# Designing a minibinder against a DUF4440 domain-containing protein

The target is a DUF4440 domain-containing protein from Bacteroidia.

Target sequence: MIRIALILLIAFVSCTPKTNTMTNYQEEVKQTELAFAQMAKESGVAAAFLFFAAEDAVIMRNKQLIKGKVAIQTYFEENANSYRDIELKWHPDKIDVAASGDLAYTYGNYQLINHANGETSEGIFHTVWKRQSDGQWRFVWD

Starting binder sequence: MTEEEFKQEFKEALRYFLIYYRKYRDEKKKGNSEAQEYKEKAEEQANRASKYYTKYLRAKEENQ

Structure prediction before any mutation:
């Protein structure tokens, strides 16, 4: 009761904690990665990737690099059927943030569930995050 | 506002972000100056989406 109210007040009042401590940077990147995964689940993989991609982001698909957010959007539109019935689930096992607080990498395991045929597969994700000029984290590599 | 209301505001902002970002791409390919206006509108909606998504996730955690 009192602890819940205190937690809510502290979180709300300090919603912009100073980002120059390592623990705060790691928490920001963790929450960004979890938000990315949750958005992919609820709004679709394509929308989440486009929203979280930096303008200069690169993704690798089929051993080729797709460079830039515009190209990433085009890729997901051209491959929309491939993503229609899939669910991607992931969380970071590792979060490492540069001392500068503006560059980070994460990795962990993902699960892909294809609801059209009931098949599942697993893999390893690796994401590089860069703090944008507006202070928000966007991926530059995924 | 409720968790569901934050979620709906987020979904609307995300939808407009996707619309404006596509318009930006299409006008940029044409070399049209309108591309910049669409990019700015997309960024405005992305900011709205970020704001409401943060509120939604916080409310969801508190209700779960």

All structures and binding effects here are model predictions, so experiments might show something different.

## Polar contacts on the two binder helices

How does a variant with phenylalanine in place of the binder's Tyr21 and glycine in place of its Arg25 compare in affinity with the parent sequence, here the starting design?

It is predicted to fall short. Both positions lie on the first helix. Phenylalanine still packs against the target's Leu50, Lys69 and Val70, but lacks the hydroxyl that bonds to target Glu55. Glycine gives up arginine's hydrogen bond to target Thr74 and salt bridge with Glu77. Either loss could matter, and the parent stays.

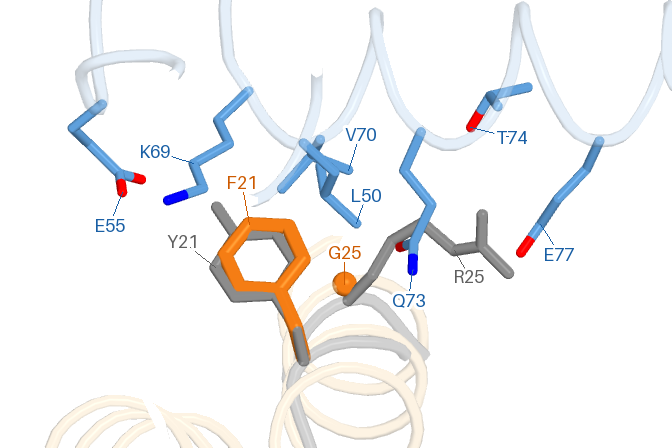
Phenylalanine at 21 and glycine at 25 near target Glu55, Val70 and Glu77, with old side chains gray, new ones orange and target residues blue. Throughout, dashed lines are the polar contacts of just the one model drawn; some don't hold up in repeat predictions, and the text doesn't count them.

What happens to binding with leucine in place of Ser50 and methionine in place of Tyr56?

It likely drops sharply, and no reliable complex is predicted. On the parent's second helix, Ser50 hydrogen-bonds to target Gln136 and Tyr56 to target Glu42. Neither replacement side chain can make those bonds well, which may explain the result.

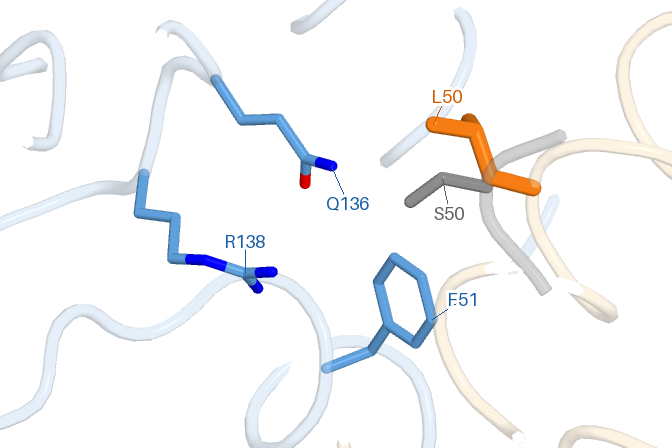
Leucine at 50 beside target Phe51, Gln136 and Arg138.

Does binding get worse or better with histidine in place of Arg22, arginine in place of Lys39 and isoleucine in place of Ser50?

Much worse, most likely, with the binder's placement uncertain. Histidine is shorter than arginine and mostly uncharged, a poor substitute in the salt bridge with target Glu77. Isoleucine puts branched bulk where serine bonds to target Gln136. Binder Lys39 only grazes target Glu55, making its mutation a weaker suspect.

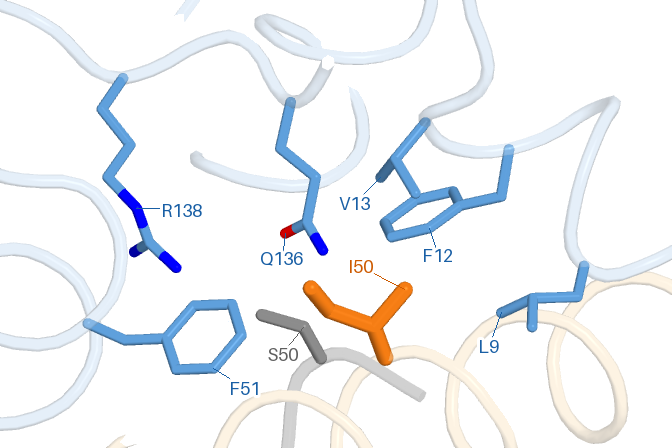
Isoleucine at 50 with target Leu9, Phe12, Val13, Phe51, Gln136 and Arg138.

## The hydrophobic face and its margins

Would aspartate in place of Phe10 and tyrosine in place of Lys29 compromise the binder's hold?

Yes, probably severely, and the prediction settles on no clear arrangement. Binder Phe10 rests against target Met39, while binder Lys29 has no lasting contact. A charged carboxylate is a poor partner for methionine's greasy side chain, so position 10 is the likelier cause.

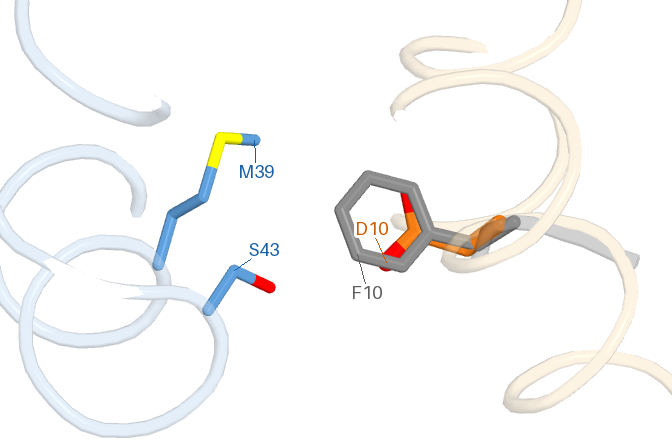
Aspartate at 10 near target Met39 and Ser43, with the variant laid onto the earlier design's pose.

How does affinity compare with the parent's when leucine stands in place of both Lys28 and Lys55?

The variant is predicted to outperform it, and becomes the parent sequence. Neither lysine engages the target steadily. Afterward, binder Leu28 just brushes target Val70 and binder Leu55 still has no regular partner, so the contacts do not explain the gain.

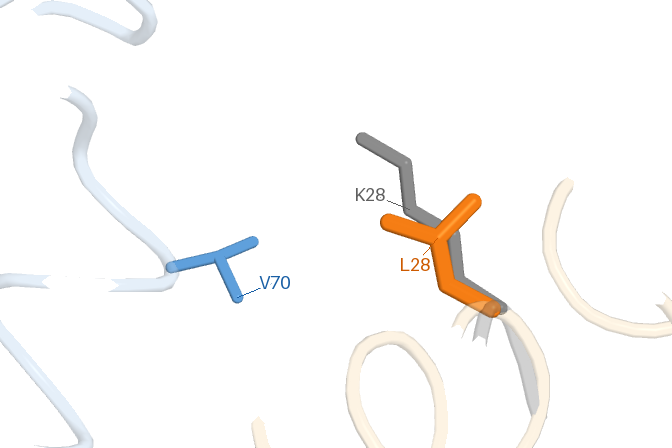
Leucine at 28 near target Val70.

What happens to binding with glutamate in place of Phe10, methionine in place of Leu14 and phenylalanine in place of Leu18?

It likely falls steeply, leaving no trustworthy binding geometry. In the parent, these first-helix residues form a nonpolar stripe: Phe10 covers target Met39, Leu14 meets target Phe51, and Leu18 lies against target Ala47 and Leu50. Adding a charge to that stripe while reshaping the rest plausibly spoils the fit.

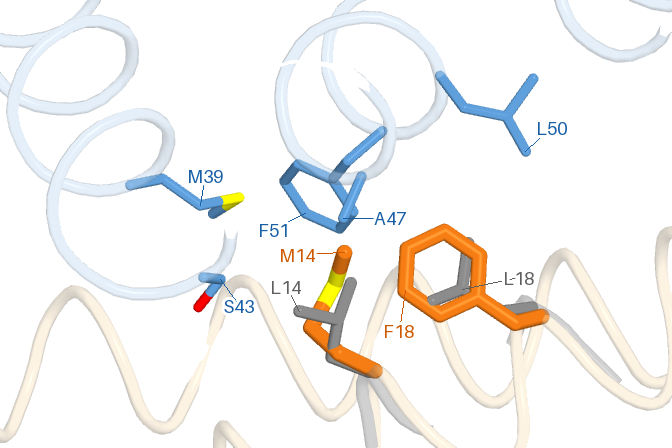
Phenylalanine at 18 and methionine at 14 near target Ala47, Leu50 and Phe51, with the variant laid onto the earlier design's pose.

## Around target Phe51 and Arg138

Is binding worse or better with leucine in place of Phe6, aspartate in place of Ala46 and proline in place of Thr54?

Better, most likely, and all three mutations pass into the parent sequence. Binder Ala46 hardly reaches target Phe51, whereas aspartate packs against it and forms a salt bridge with target Arg138. Binder Leu14 also gains contact with target Met39, and binder Tyr53 bonds to the backbone of target Ala35. Positions 6 and 54 make no steady target contact before or after, so the new charge pair is an appealing explanation, though it is never tested alone.

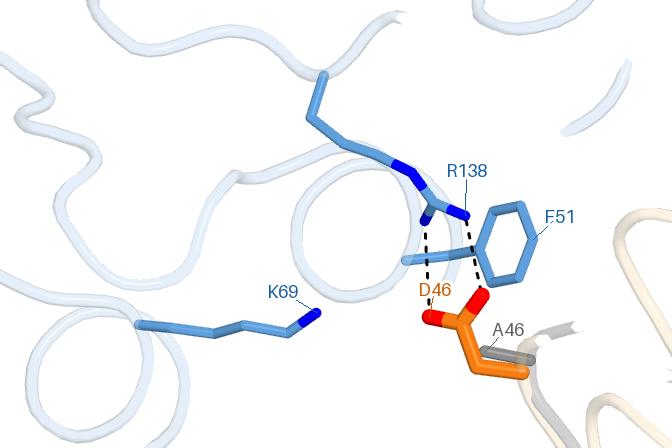
Aspartate at 46 with target Phe51, Lys69 and Arg138.

Would alanine in place of Glu4, serine in place of Ala42 and alanine in place of Ser50 compromise the hold?

Unlikely; it probably stays about the same, and the parent is kept. Binder positions 4 and 42 do not engage the target. Ser50 now hydrogen-bonds to target Arg138, and alanine trades that bond for glancing contact with target Phe51, Gln136 and Arg138. The hydroxyl appears dispensable in this parent.

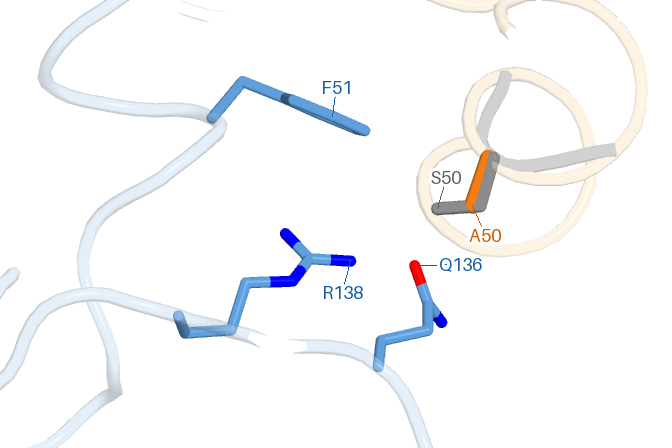
Alanine at 50 beside target Phe51, Gln136 and Arg138.

## Target Glu55, Val70 and neighboring sites

How does a variant with isoleucine in place of Tyr21, glutamine in place of Lys39 and leucine in place of Asn47 compare in affinity?

It is expected to fall short of the parent. Isoleucine keeps tyrosine's contacts with target Leu50 and Gln73, but loses the packing against Lys69 and Val70 and the hydrogen bond to Glu55. Binder position 39 loses only a faint touch on target Glu55, and position 47 skims target Asp134 either way. The missing phenol ring seems the main cost.

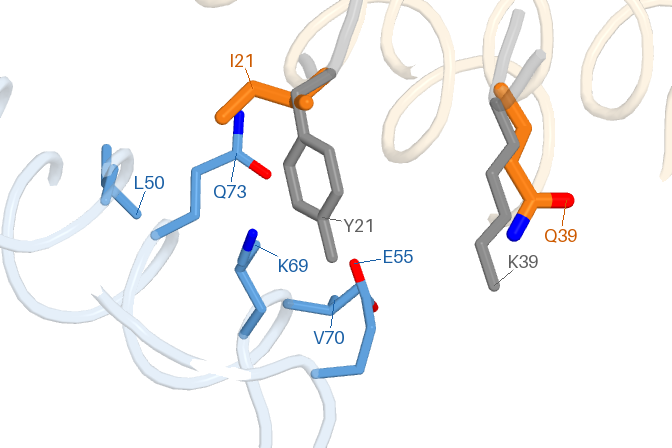
Isoleucine at 21 and glutamine at 39 with target Leu50, Glu55, Lys69, Val70 and Gln73.

What happens to binding with valine in place of Tyr21 and glutamine in place of Arg25?

It likely goes down a long way, and the binder cannot be placed with confidence. Valine is presumably too short to span target Leu50, Lys69 and Val70 and cannot bond to Glu55, while neutral glutamine cannot form arginine's salt bridge with target Glu77. Residues on neighboring helical turns thus lose their polar anchors together.

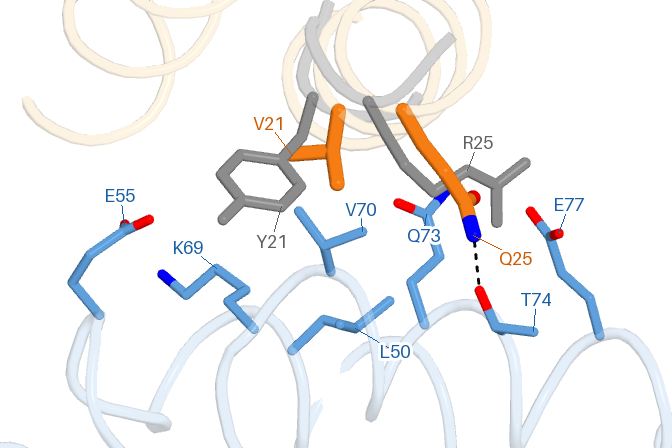
Glutamine at 25 and valine at 21 near target Leu50, Glu55, Val70, Thr74 and Glu77.

Does binding get worse or better with leucine in place of Ile19 and alanine in place of Ser50?

Most likely neither, so the parent stands. Binder position 19 has no steady target partner. Alanine gives up the bond to target Arg138 but settles against Gln136, and binder Tyr21 loses its packing on target Gln73 at no evident net cost.

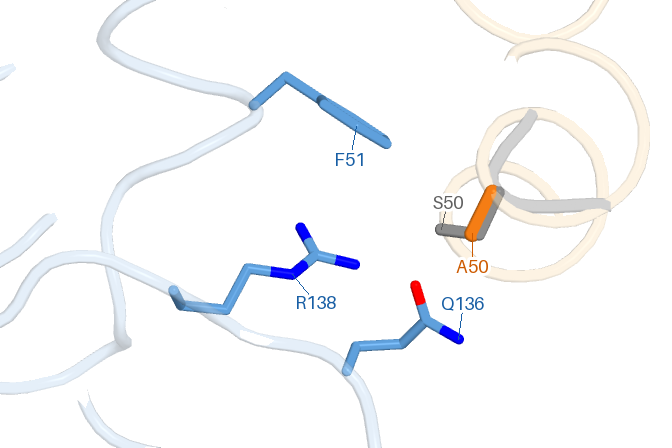
Alanine at 50 with target Phe51, Gln136 and Arg138.

Would alanine in place of both Ser50 and Glu62 loosen the binder's grip?

Unlikely; the predicted grip hardly changes, and neither mutation is kept. Binder position 62 stays clear of the target, and Ala50 only grazes the surface where serine bonds to target Arg138. With different companion mutations giving the same result, small size looks more useful here than a hydroxyl.

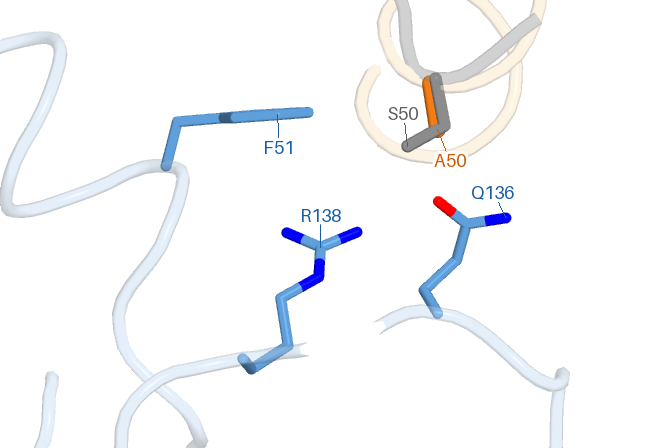
Alanine at 50 near target Phe51, Gln136 and Arg138.

## Charged residues at the rim

How does affinity compare with arginine in place of Leu18, glutamine in place of Arg25 and arginine in place of Lys60?

It is predicted to fall below the parent's. Binder Arg18 keeps contact with target Ala47 but loses Leu50. Binder Gln25 hydrogen-bonds to target Gln73, Thr74 and the backbone of Val70, yet lacks the salt bridge with Glu77. Binder Arg60 preserves the salt bridge with target Glu42 and adds packing on Gln38. The new contacts apparently do not repay the lost ones.

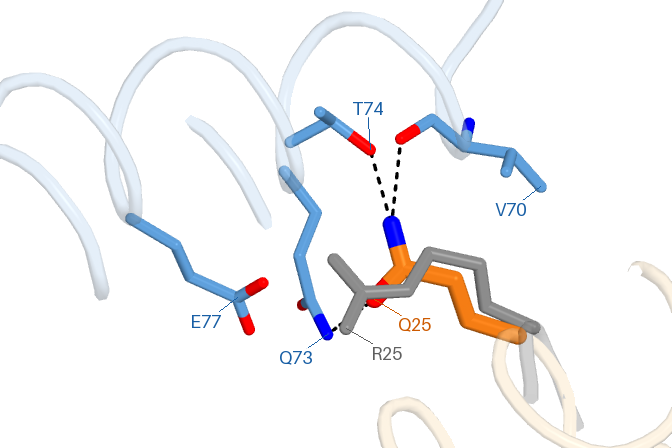
Glutamine at 25 with target Val70, Gln73, Thr74 and Glu77.

What happens to binding with leucine in place of Phe10, tyrosine in place of Arg22 and serine in place of Lys39?

It likely drops heavily, with no dependable docking predicted. Leucine offers target Met39 less surface than phenylalanine, tyrosine has no positive charge for target Glu77, and serine is unlikely to reach target Glu55 as lysine barely does. The contributions cannot be separated.

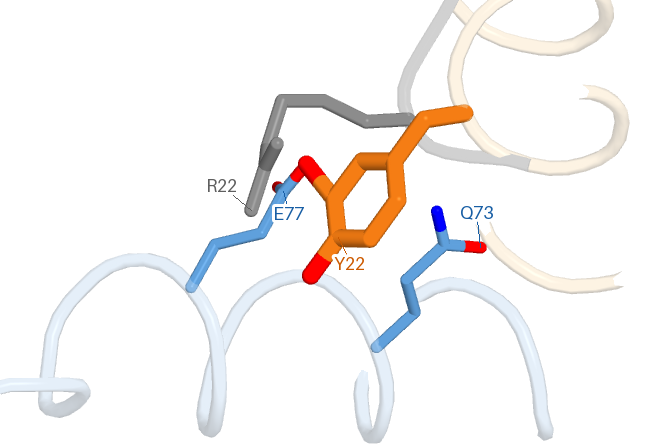
Tyrosine at 22 near target Gln73 and Glu77.

Is binding worse or better with lysine in place of Tyr21, leucine in place of Tyr24 and leucine in place of Ser50?

Far worse, most likely. Binder Lys21 forms a salt bridge with target Glu55, but sits close to the like-charged target Lys69 and gives up tyrosine's packing on Leu50 and Val70. Binder Leu24 loses its predecessor's contact with target Val70 too. The new leucine at 50 does fit against target Phe51 and Gln136, without bonding to Arg138. Repulsion and lost aromatic packing plausibly outweigh these gains.

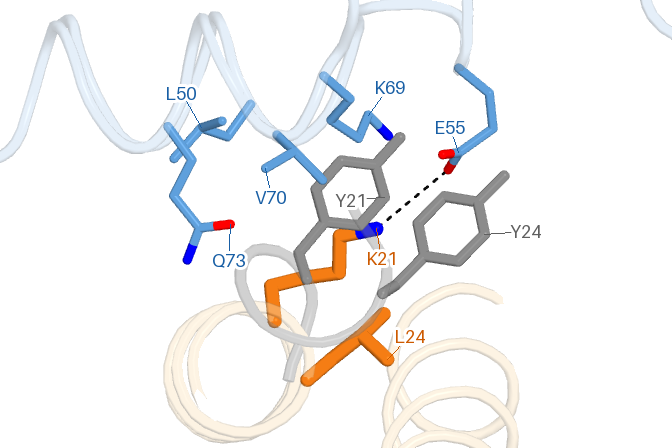
Lysine at 21 and leucine at 24 with target Leu50, Glu55, Lys69, Val70 and Gln73.

Would lysine in place of Gln36 and alanine in place of Glu61 compromise the hold?

Unlikely; it probably stays much the same, and the parent is retained. Neither binder position has a steady target contact before or after, which fits the result.

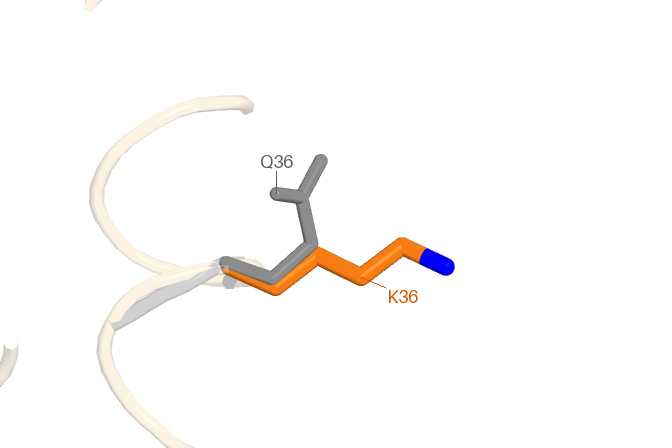
Lysine at 36, with no target residue close enough to be drawn.

## What this target wants from a binder

The best design by prediction differs from the start in carrying Leu6, Leu28, Asp46, Pro54 and Leu55.

Final binder sequence: MTEEELKQEFKEALRYFLIYYRKYRDELKKGNSEAQEYKEKAEEQDNRASKYYPLYLRAKEENQ

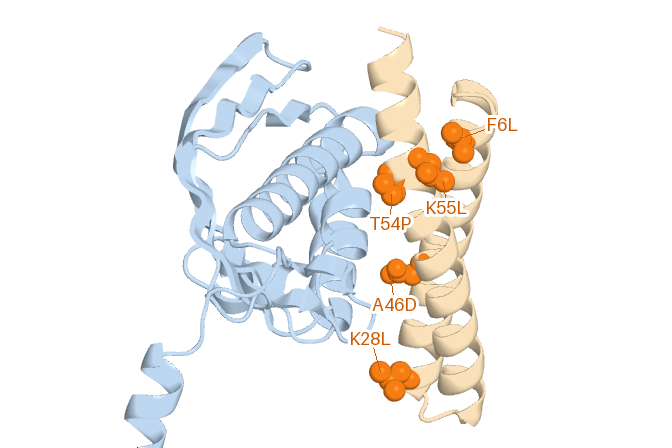
The whole final complex, with the target pale blue, the binder pale orange and side chains that differ from the start as orange spheres.

The predictions favor a nonpolar stripe of binder Phe10, Leu14, Phe17 and Leu18 over target Met39, Ala47, Leu50 and Phe51. Beside it, they favor tyrosine at 21, whose ring packs while its hydroxyl reaches target Glu55, and arginines at 22 and 25 to pair with target Glu77.

On the second helix, the favored design sets Asp46 against target Arg138 and keeps position 50 small, with serine and alanine about equal. Binder Tyr56 and Lys60 engage target Glu42, while Ala49, Tyr53 and Leu57, which are never varied, cover target Phe51, Met39 and Ala35.

Variants that put charge into the stripe, replace Tyr21, remove either arginine or add bulk at 50 all fare worse in the predictions. Because those mutations always come in combination, each one's share of the loss remains an inference.